Editing an antibody Fv against human FDXACB1

The target is human ferredoxin-fold anticodon-binding domain-containing protein 1 (FDXACB1).

Target sequence: LYPPCYVHDVSFWIDQKKGFDELEFHTVARAVSQDTIISIQFLSRFQHPKTQQVSLCYRLTYQTCDKALTQQQVASMQSQFRKEIQQHLYVIPR

Starting antibody, numbered sequentially along each chain: VH: QVQLVQSGAEVKKPGATVKISCKVSGYTFTDYYMHWVQQAPGKGLEWMGRVDPEDGETKYDPKFQGRVTITADTSTDTAYMELSSLRSEDTAVYYCARDYYGDISYWRYFDYWGQGTLVTVSS VL: DIVMTQSPDSLAVSLGERATINCKSSQSVLYSSDEKNYLAWYQQKPGQPPKLLIYWASTRESGVPDRFSGSGSGTDFTLTISSLQAEDVAVYYCQQYYSTPTFGQGTKLEQL

Predicted structure:
Amino acid sequence: LYPPCYVHDVSFWIDQKKGFDELEFHTVARAVSQDTIISIQFLSRFQHPKTQQVSLCYRLTYQTCDKALTQQQVASMQSQFRKEIQQHLYVIPR
Amino acid sequence: QVQLVQSGAEVKKPGATVKISCKVSGYTFTDYYMHWVQQAPGKGLEWMGRVDPEDGETKYDPKFQGRVTITADTSTDTAYMELSSLRSEDTAVYYCARDYYGDISYWRYFDYWGQGTLVTVSS
Amino acid sequence: DIVMTQSPDSLAVSLGERATINCKSSQSVLYSSDEKNYLAWYQQKPGQPPKLLIYWASTRESGVPDRFSGSGSGTDFTLTISSLQAEDVAVYYCQQYYSTPTFGQGTKLEQL
């Protein structure tokens, strides 16, 4: 059987003074997913025209080589990842 | 005009503590991180840590973790670096340095530096 | 930590000649979200603090003479002084700021 592949996007507001640590973002993704996230792709940067706040959007691809993931397992990992980046990276998930 | 002015040279014995000041002027102190960099004689530059003067948040290089304390006093626009349990290998020039306020990046380069403070640790 | 390795450790160059200093990082310092190389170059003269020359690998800081240029991407970077002046005698450091800042060991540039 071919293992299913799941794609989820995450977007978040950054703290422009504190800044965004892209390497740590990847580290948190690996830790939360136990390396189930096989791809992290930057999609876009958005600057709100009124507030000047900046958000970033990344695409995460979940897949394993030895076990089928369920949609529910991936949703749980995505939810935890959103919490972890908020706690560790000075971001506010959208 | 941005200026970072450090306290004067110090001579210390092993096991002692040193506290170096870095007084800023010419910009809003709370808008930028303040970093500290060590340069041992004849050696290169080593990052020690930083403080956000706005909220006091710090990060330290593991090499110095447990011995270094970096603080900021917004009432005097002065940052401090305290290094405890001094050893002979801590003999170095210590610099404060301001990072550049960047667009999105967490880590930055250093656009202004203090004049340096020589700390000599000798028995 | 990202290790920064400079070469050569020292060089001597005649006035008016080209000086080339290399810096290699142990991993890429290219940020995907803005496609910038997080690398800076500093000049340090005896008894003085470092002075910023170049940031984002190739952007000259204000007030830095045109003879200084930076190039490279990813892991391999070069600082070039197109025509050496006497005041350029110094130690030069590269620094990455992709992660926790680290500096190269320095390259001493002397007048031949």

All structures and binding outcomes described here are computed predictions, not measurements.

With light-chain p.Ser32Thr + p.Glu35Asn in place, the binder is predicted to roughly match the starting design, which remains the parent sequence, the one each step edits and is compared with. Threonine retains serine's hydroxyl, and position 32 keeps its backbone and side-chain hydrogen bonds to target Glu22. Light-chain position 35 has no lasting contact with the target as either residue.

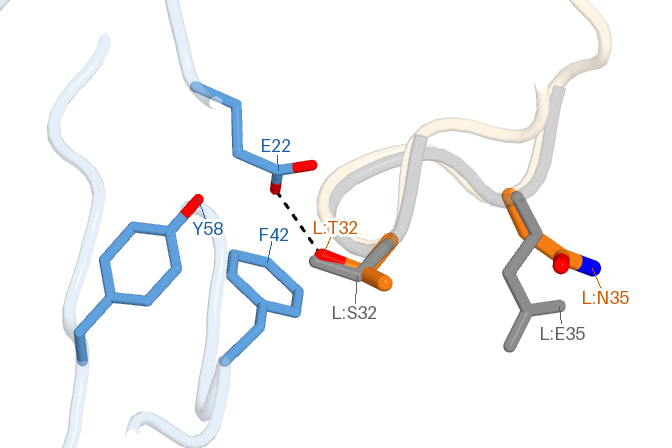
Light-chain p.Ser32Thr + p.Glu35Asn, with old side chains in gray, new ones in orange, and target Glu22, Phe42 and Tyr58 in blue. Dashes in these pictures mark polar contacts in a single prediction; the description keeps to bonds found in a majority of the models.

The next step models light-chain p.Ser33Pro, which is predicted to enhance binding greatly. Serine lies against target Phe42 and makes a backbone hydrogen bond to target Glu22. Proline gives up that bond but rests on both Phe42 and Leu56 of the target. Its nonpolar ring plausibly suits this hydrophobic patch while stiffening the first light-chain loop, CDR-L1. Elsewhere, heavy-chain Ile104 gains contact with target Arg45, while heavy-chain Tyr33 loses its packing against target Lys18. The edit joins the parent sequence.

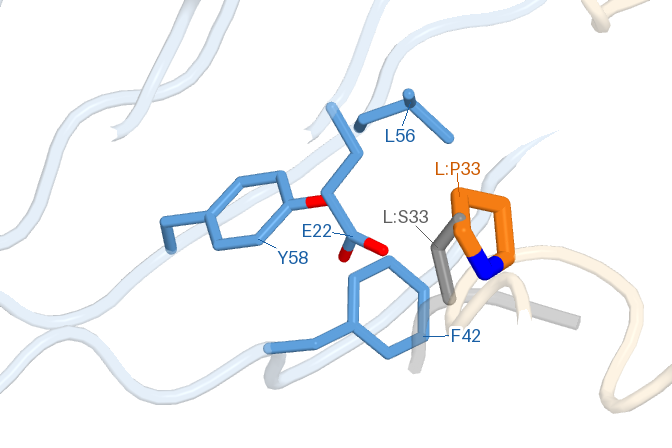
Light-chain p.Ser33Pro beside target Glu22, Phe42, Leu56 and Tyr58.

The sequence containing light-chain p.Pro33Leu + p.Glu35Asn is predicted to bind more loosely and is dropped. Leucine touches target Phe20 and Phe42 but misses Leu56, and light-chain Asn35 stays out of contact. Heavy-chain Tyr106 also loses its main-chain hydrogen bond with target Phe20. Since leucine is nonpolar too, proline's shape or rigidity may matter beyond its hydrophobicity.

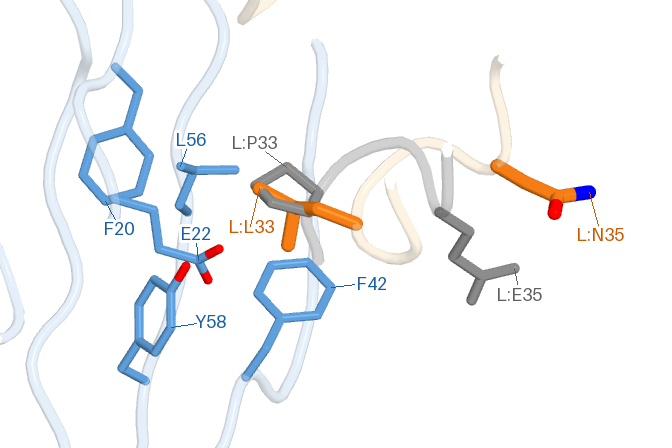
Light-chain p.Pro33Leu + p.Glu35Asn with target Phe20, Phe42 and Leu56.

With light-chain p.Pro33Ser + p.Glu35Asn + p.Tyr98Phe in place, predicted binding falls far below that of the parent sequence, which stands. Serine keeps target Phe42 but loses Leu56. Phenylalanine still meets target Leu23, but it no longer packs against target Glu22 and lacks the hydroxyl that bonded to it. The backbone bond from heavy-chain Tyr106 to target Phe20 disappears again. The loss cannot be assigned to any single edit.

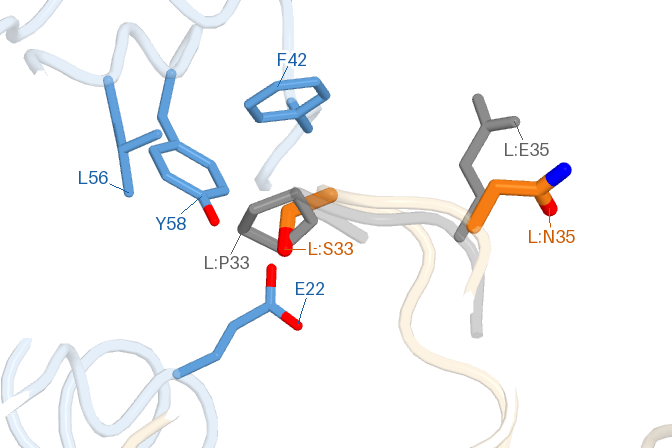
Light-chain p.Pro33Ser + p.Glu35Asn with target Glu22, Phe42 and Leu56.

Modeled next is heavy-chain p.Gly102Pro + light-chain p.Glu35Asn + p.Trp56Tyr + p.Thr59Tyr, and the combination improves predicted binding. All four edits enter the parent sequence. None of these positions touches the target consistently before or after, so the contacts do not explain the gain. Replacing flexible glycine with proline might steady the third heavy-chain loop, CDR-H3, but that edit is not tested alone.

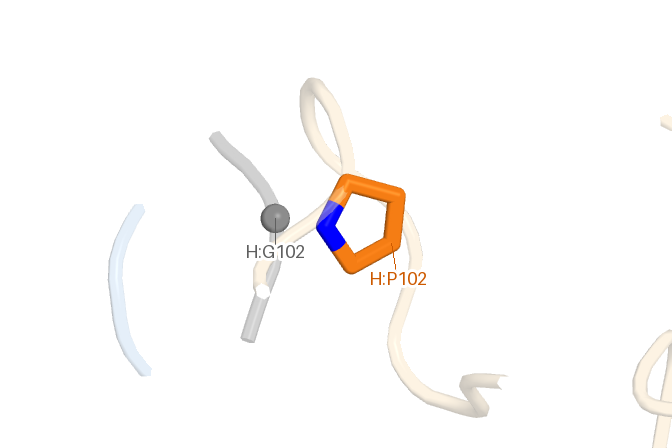
Heavy-chain p.Gly102Pro, with no target residue near enough to draw.

The sequence containing heavy-chain p.Tyr101Phe + light-chain p.Ser99Gly has about the same predicted affinity and is not kept. Either aromatic ring lies against target Lys17, suggesting that this contact does not need the hydroxyl. Glycine largely withdraws from target Leu23, which light-chain Ile2 now reaches, perhaps in compensation.

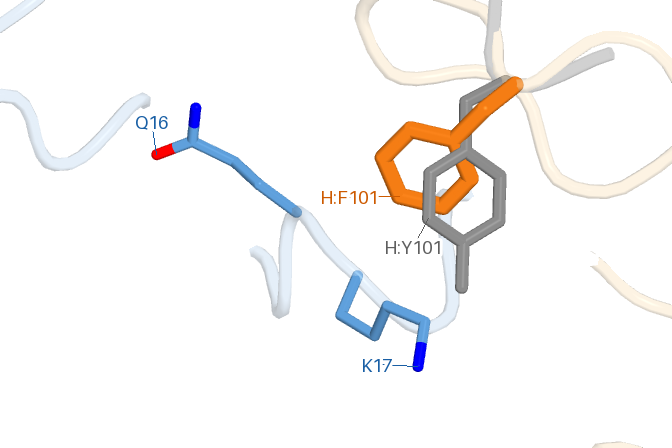
Heavy-chain p.Tyr101Phe beside target Gln16 and Lys17.

With heavy-chain p.Glu54Asp + light-chain p.Tyr59Thr in place, the binder is expected to roughly match the parent sequence, which stays as it is. The shorter acid preserves the salt bridge to target Lys17 and also packs against it, although heavy-chain Asp52 loses its own bridge to that lysine. Either acid seems acceptable here. Light-chain position 59 makes no regular target contact in either form.

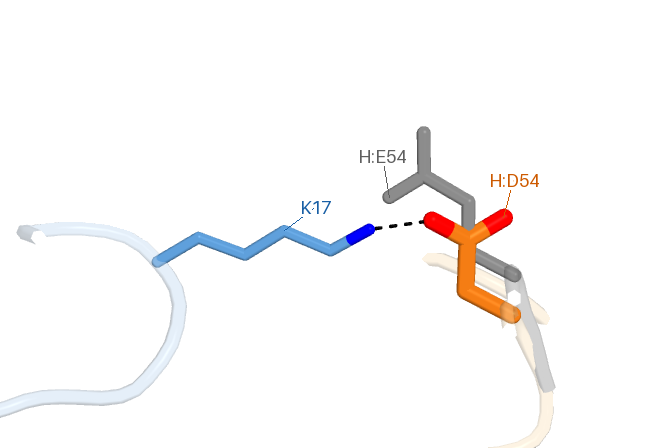
Heavy-chain p.Glu54Asp beside target Lys17.

The following step models heavy-chain p.Arg50Trp + light-chain p.Tyr59Thr + p.Ser99Ala, which leaves predicted binding essentially unaffected and is not carried forward. The arginine only grazes target Lys18, and tryptophan finds no stable contact, so little is exchanged. Alanine sits against target Leu23 as serine does, implying that a small side chain is enough for that contact.

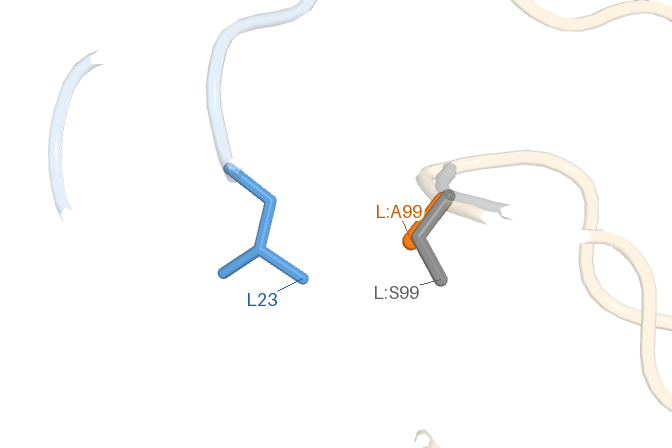
Light-chain p.Ser99Ala beside target Leu23.

The sequence containing heavy-chain p.Ser105Tyr is predicted to bind far more loosely and is discarded. Serine only brushes target Lys18, Gly19 and Phe20. Tyrosine skims a wider area without settling anywhere, and its heavy-chain neighbors Ile104 and Tyr106 lose their main-chain hydrogen bonds with target Phe20. Such bonds require the backbones to lie close together, and the bulky ring probably pushes them out of position. New hydrogen bonds from the loop to target Gln16 and Lys17 apparently do not compensate.

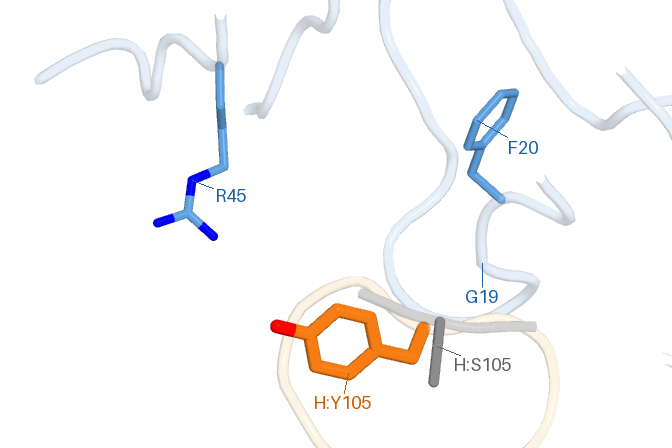
Heavy-chain p.Ser105Tyr with target Gly19, Phe20 and Arg45.

With heavy-chain p.Thr30Asp + light-chain p.Ser32His + p.Ser99Gly in place, the binder is predicted to slightly underperform the parent sequence, which is retained. Aspartate preserves the backbone hydrogen bond to target Lys17. Histidine keeps serine's bonds to target Glu22 and adds packing against it, while glycine loses most of the contact with target Leu23. Heavy-chain Ile104 also loses its packing against target Ile14 and Arg45 and its backbone bond with Phe20, which may outweigh the gains.

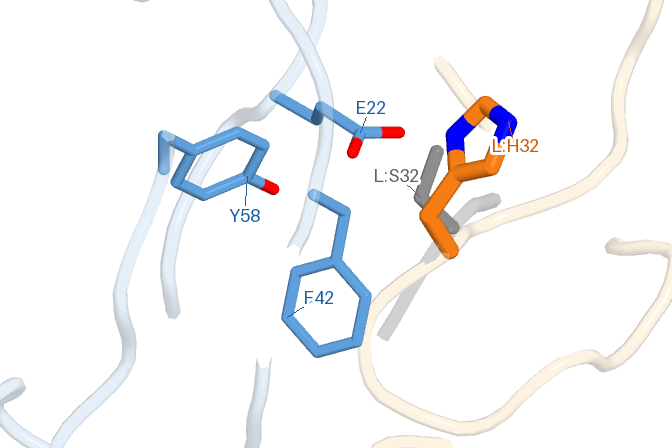
Light-chain p.Ser32His with target Glu22, Phe42 and Tyr58.

What is modeled next is heavy-chain p.Thr30Asp + light-chain p.Ser32His + p.Tyr59Thr, and it slightly enhances predicted binding, becoming the parent sequence. Aspartate again bonds through its backbone to target Lys17, and histidine lies against target Glu22 and Phe42. This time light-chain Ser99 remains and heavy-chain Ile104 holds its contacts. The histidine's extra packing is a plausible source of the gain, though it is not isolated. Nor can the previous result be pinned on glycine, since the two designs also differ at light-chain position 59 and glycine was tolerated earlier.

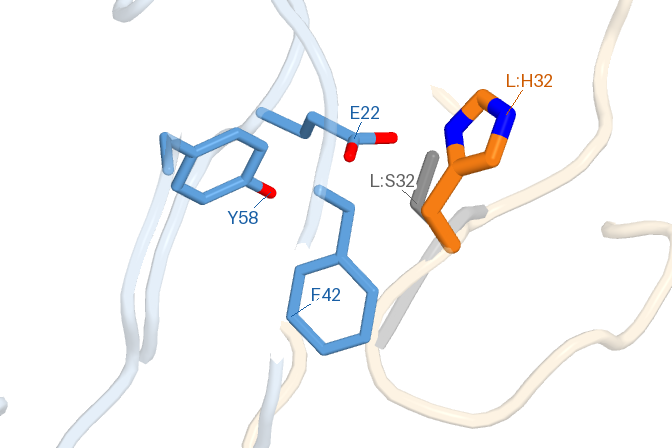
Light-chain p.Ser32His in this combination, beside target Glu22, Phe42 and Tyr58.

The sequence containing light-chain p.His32Ser + p.Asp34Glu + p.Ser99Ala is computed to bind slightly more loosely and is set aside. The longer glutamate forms a salt bridge with target Arg45, which aspartate hardly reaches, and alanine maintains contact with target Leu23. Serine, however, gives up histidine's packing against target Glu22. This fits a modest benefit from histidine and shows that a new salt bridge need not bring a net gain.

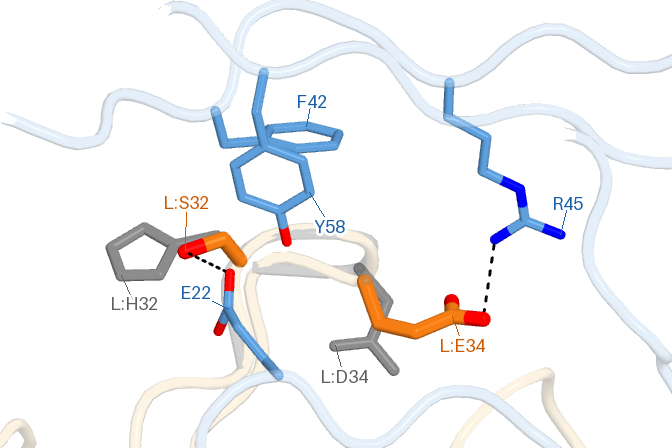
Light-chain p.His32Ser + p.Asp34Glu with target Glu22, Phe42 and Arg45.

With light-chain p.His32Ser + p.Pro33Val + p.Ser99Ala in place, the binder is predicted to fall far short of the parent sequence and does not replace it. In the parent sequence, the proline nestles among target Phe20, Phe42 and Leu56. The variant cannot be placed reliably on the target, so its contacts are unknown. Losing proline is the likeliest cause, as the other two edits appear in designs that change much less.

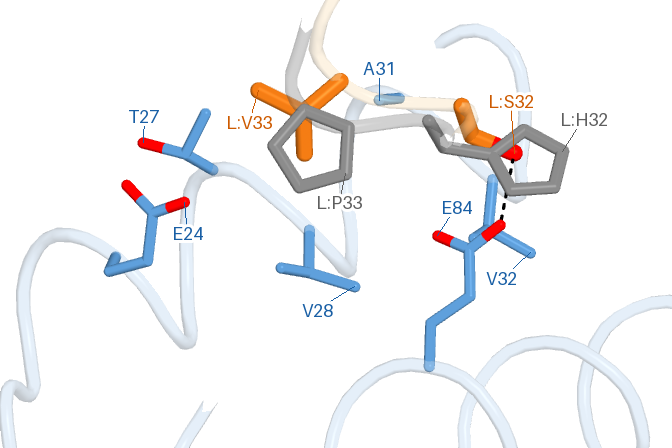
Light-chain p.His32Ser + p.Pro33Val, with the old binder overlaid on the new pose near target Glu24, Thr27 and Val28.

Another step models heavy-chain p.Tyr33Glu + p.Ser105His, which severely impairs predicted binding and is not adopted. The original residues make only glancing contact, tyrosine with target Lys17 and Lys18, and serine with target Lys18 through Phe20. The new complex is too uncertain to interpret. Histidine might crowd the backbone pairing, as proposed for tyrosine at the same position, but the added acid could also contribute.

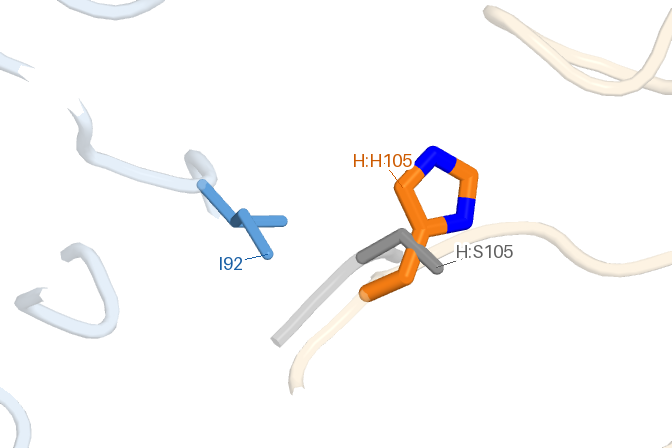
Heavy-chain p.Ser105His, with the old binder overlaid on the new pose near target Ile92.

The sequence containing heavy-chain p.Ser105Val is predicted to bind more loosely, so serine stays. Valine brushes the same target residues, Lys18, Gly19 and Phe20, yet heavy-chain Tyr106 loses its main-chain bond with that phenylalanine. Heavy-chain Tyr101 gains bonds to the backbone of target Gln16 and Lys17 without making up the difference. Even a modest branched side chain seems to disturb this part of the loop.

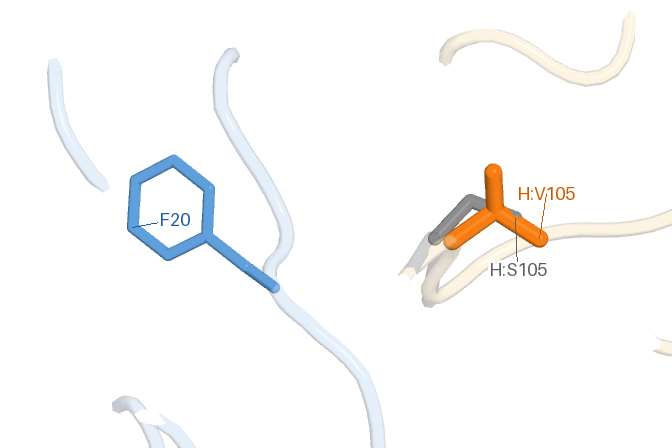
Heavy-chain p.Ser105Val beside target Phe20.

The best design overall carries heavy-chain p.Thr30Asp + p.Gly102Pro and light-chain p.Ser32His + p.Ser33Pro + p.Glu35Asn + p.Trp56Tyr, with light-chain position 59 back at its original threonine. It is predicted to bind far better than the start, and its interface is modeled with confidence.

Final sequence: VH: QVQLVQSGAEVKKPGATVKISCKVSGYTFDDYYMHWVQQAPGKGLEWMGRVDPEDGETKYDPKFQGRVTITADTSTDTAYMELSSLRSEDTAVYYCARDYYPDISYWRYFDYWGQGTLVTVSS VL: DIVMTQSPDSLAVSLGERATINCKSSQSVLYHPDNKNYLAWYQQKPGQPPKLLIYYASTRESGVPDRFSGSGSGTDFTLTISSLQAEDVAVYYCQQYYSTPTFGQGTKLEQL

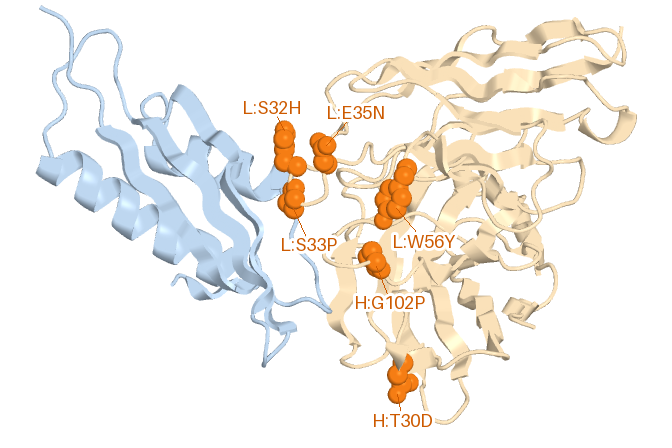
The whole final complex, with the target in pale blue, the binder in pale orange, and side chains that differ from the start as orange spheres.

Against this target, the predictions favor proline at light-chain position 33, facing the hydrophobic patch of target Phe20, Phe42 and Leu56. It is the only edit shown to give a large gain alone, and every design that replaces it fares worse. Nearby, light-chain His32 and Tyr98 combine hydrogen bonding with ring packing at target Glu22, although their individual contributions are less certain. A small residue at light-chain position 99 is enough beside target Leu23.

On the heavy chain, the favored designs keep acids at positions 52, 54, 55 and 57 around target Lys17 and Lys18, and an aromatic ring at position 101. Heavy-chain Ile104 and Tyr106 supply nonpolar and aromatic packing while pairing their backbones with target Phe20, and the small Ser105 between them appears to permit that fit. The predictions argue against enlarging that serine, removing light-chain Pro33, or trading the backbone pairing with target Phe20 for extra contacts elsewhere.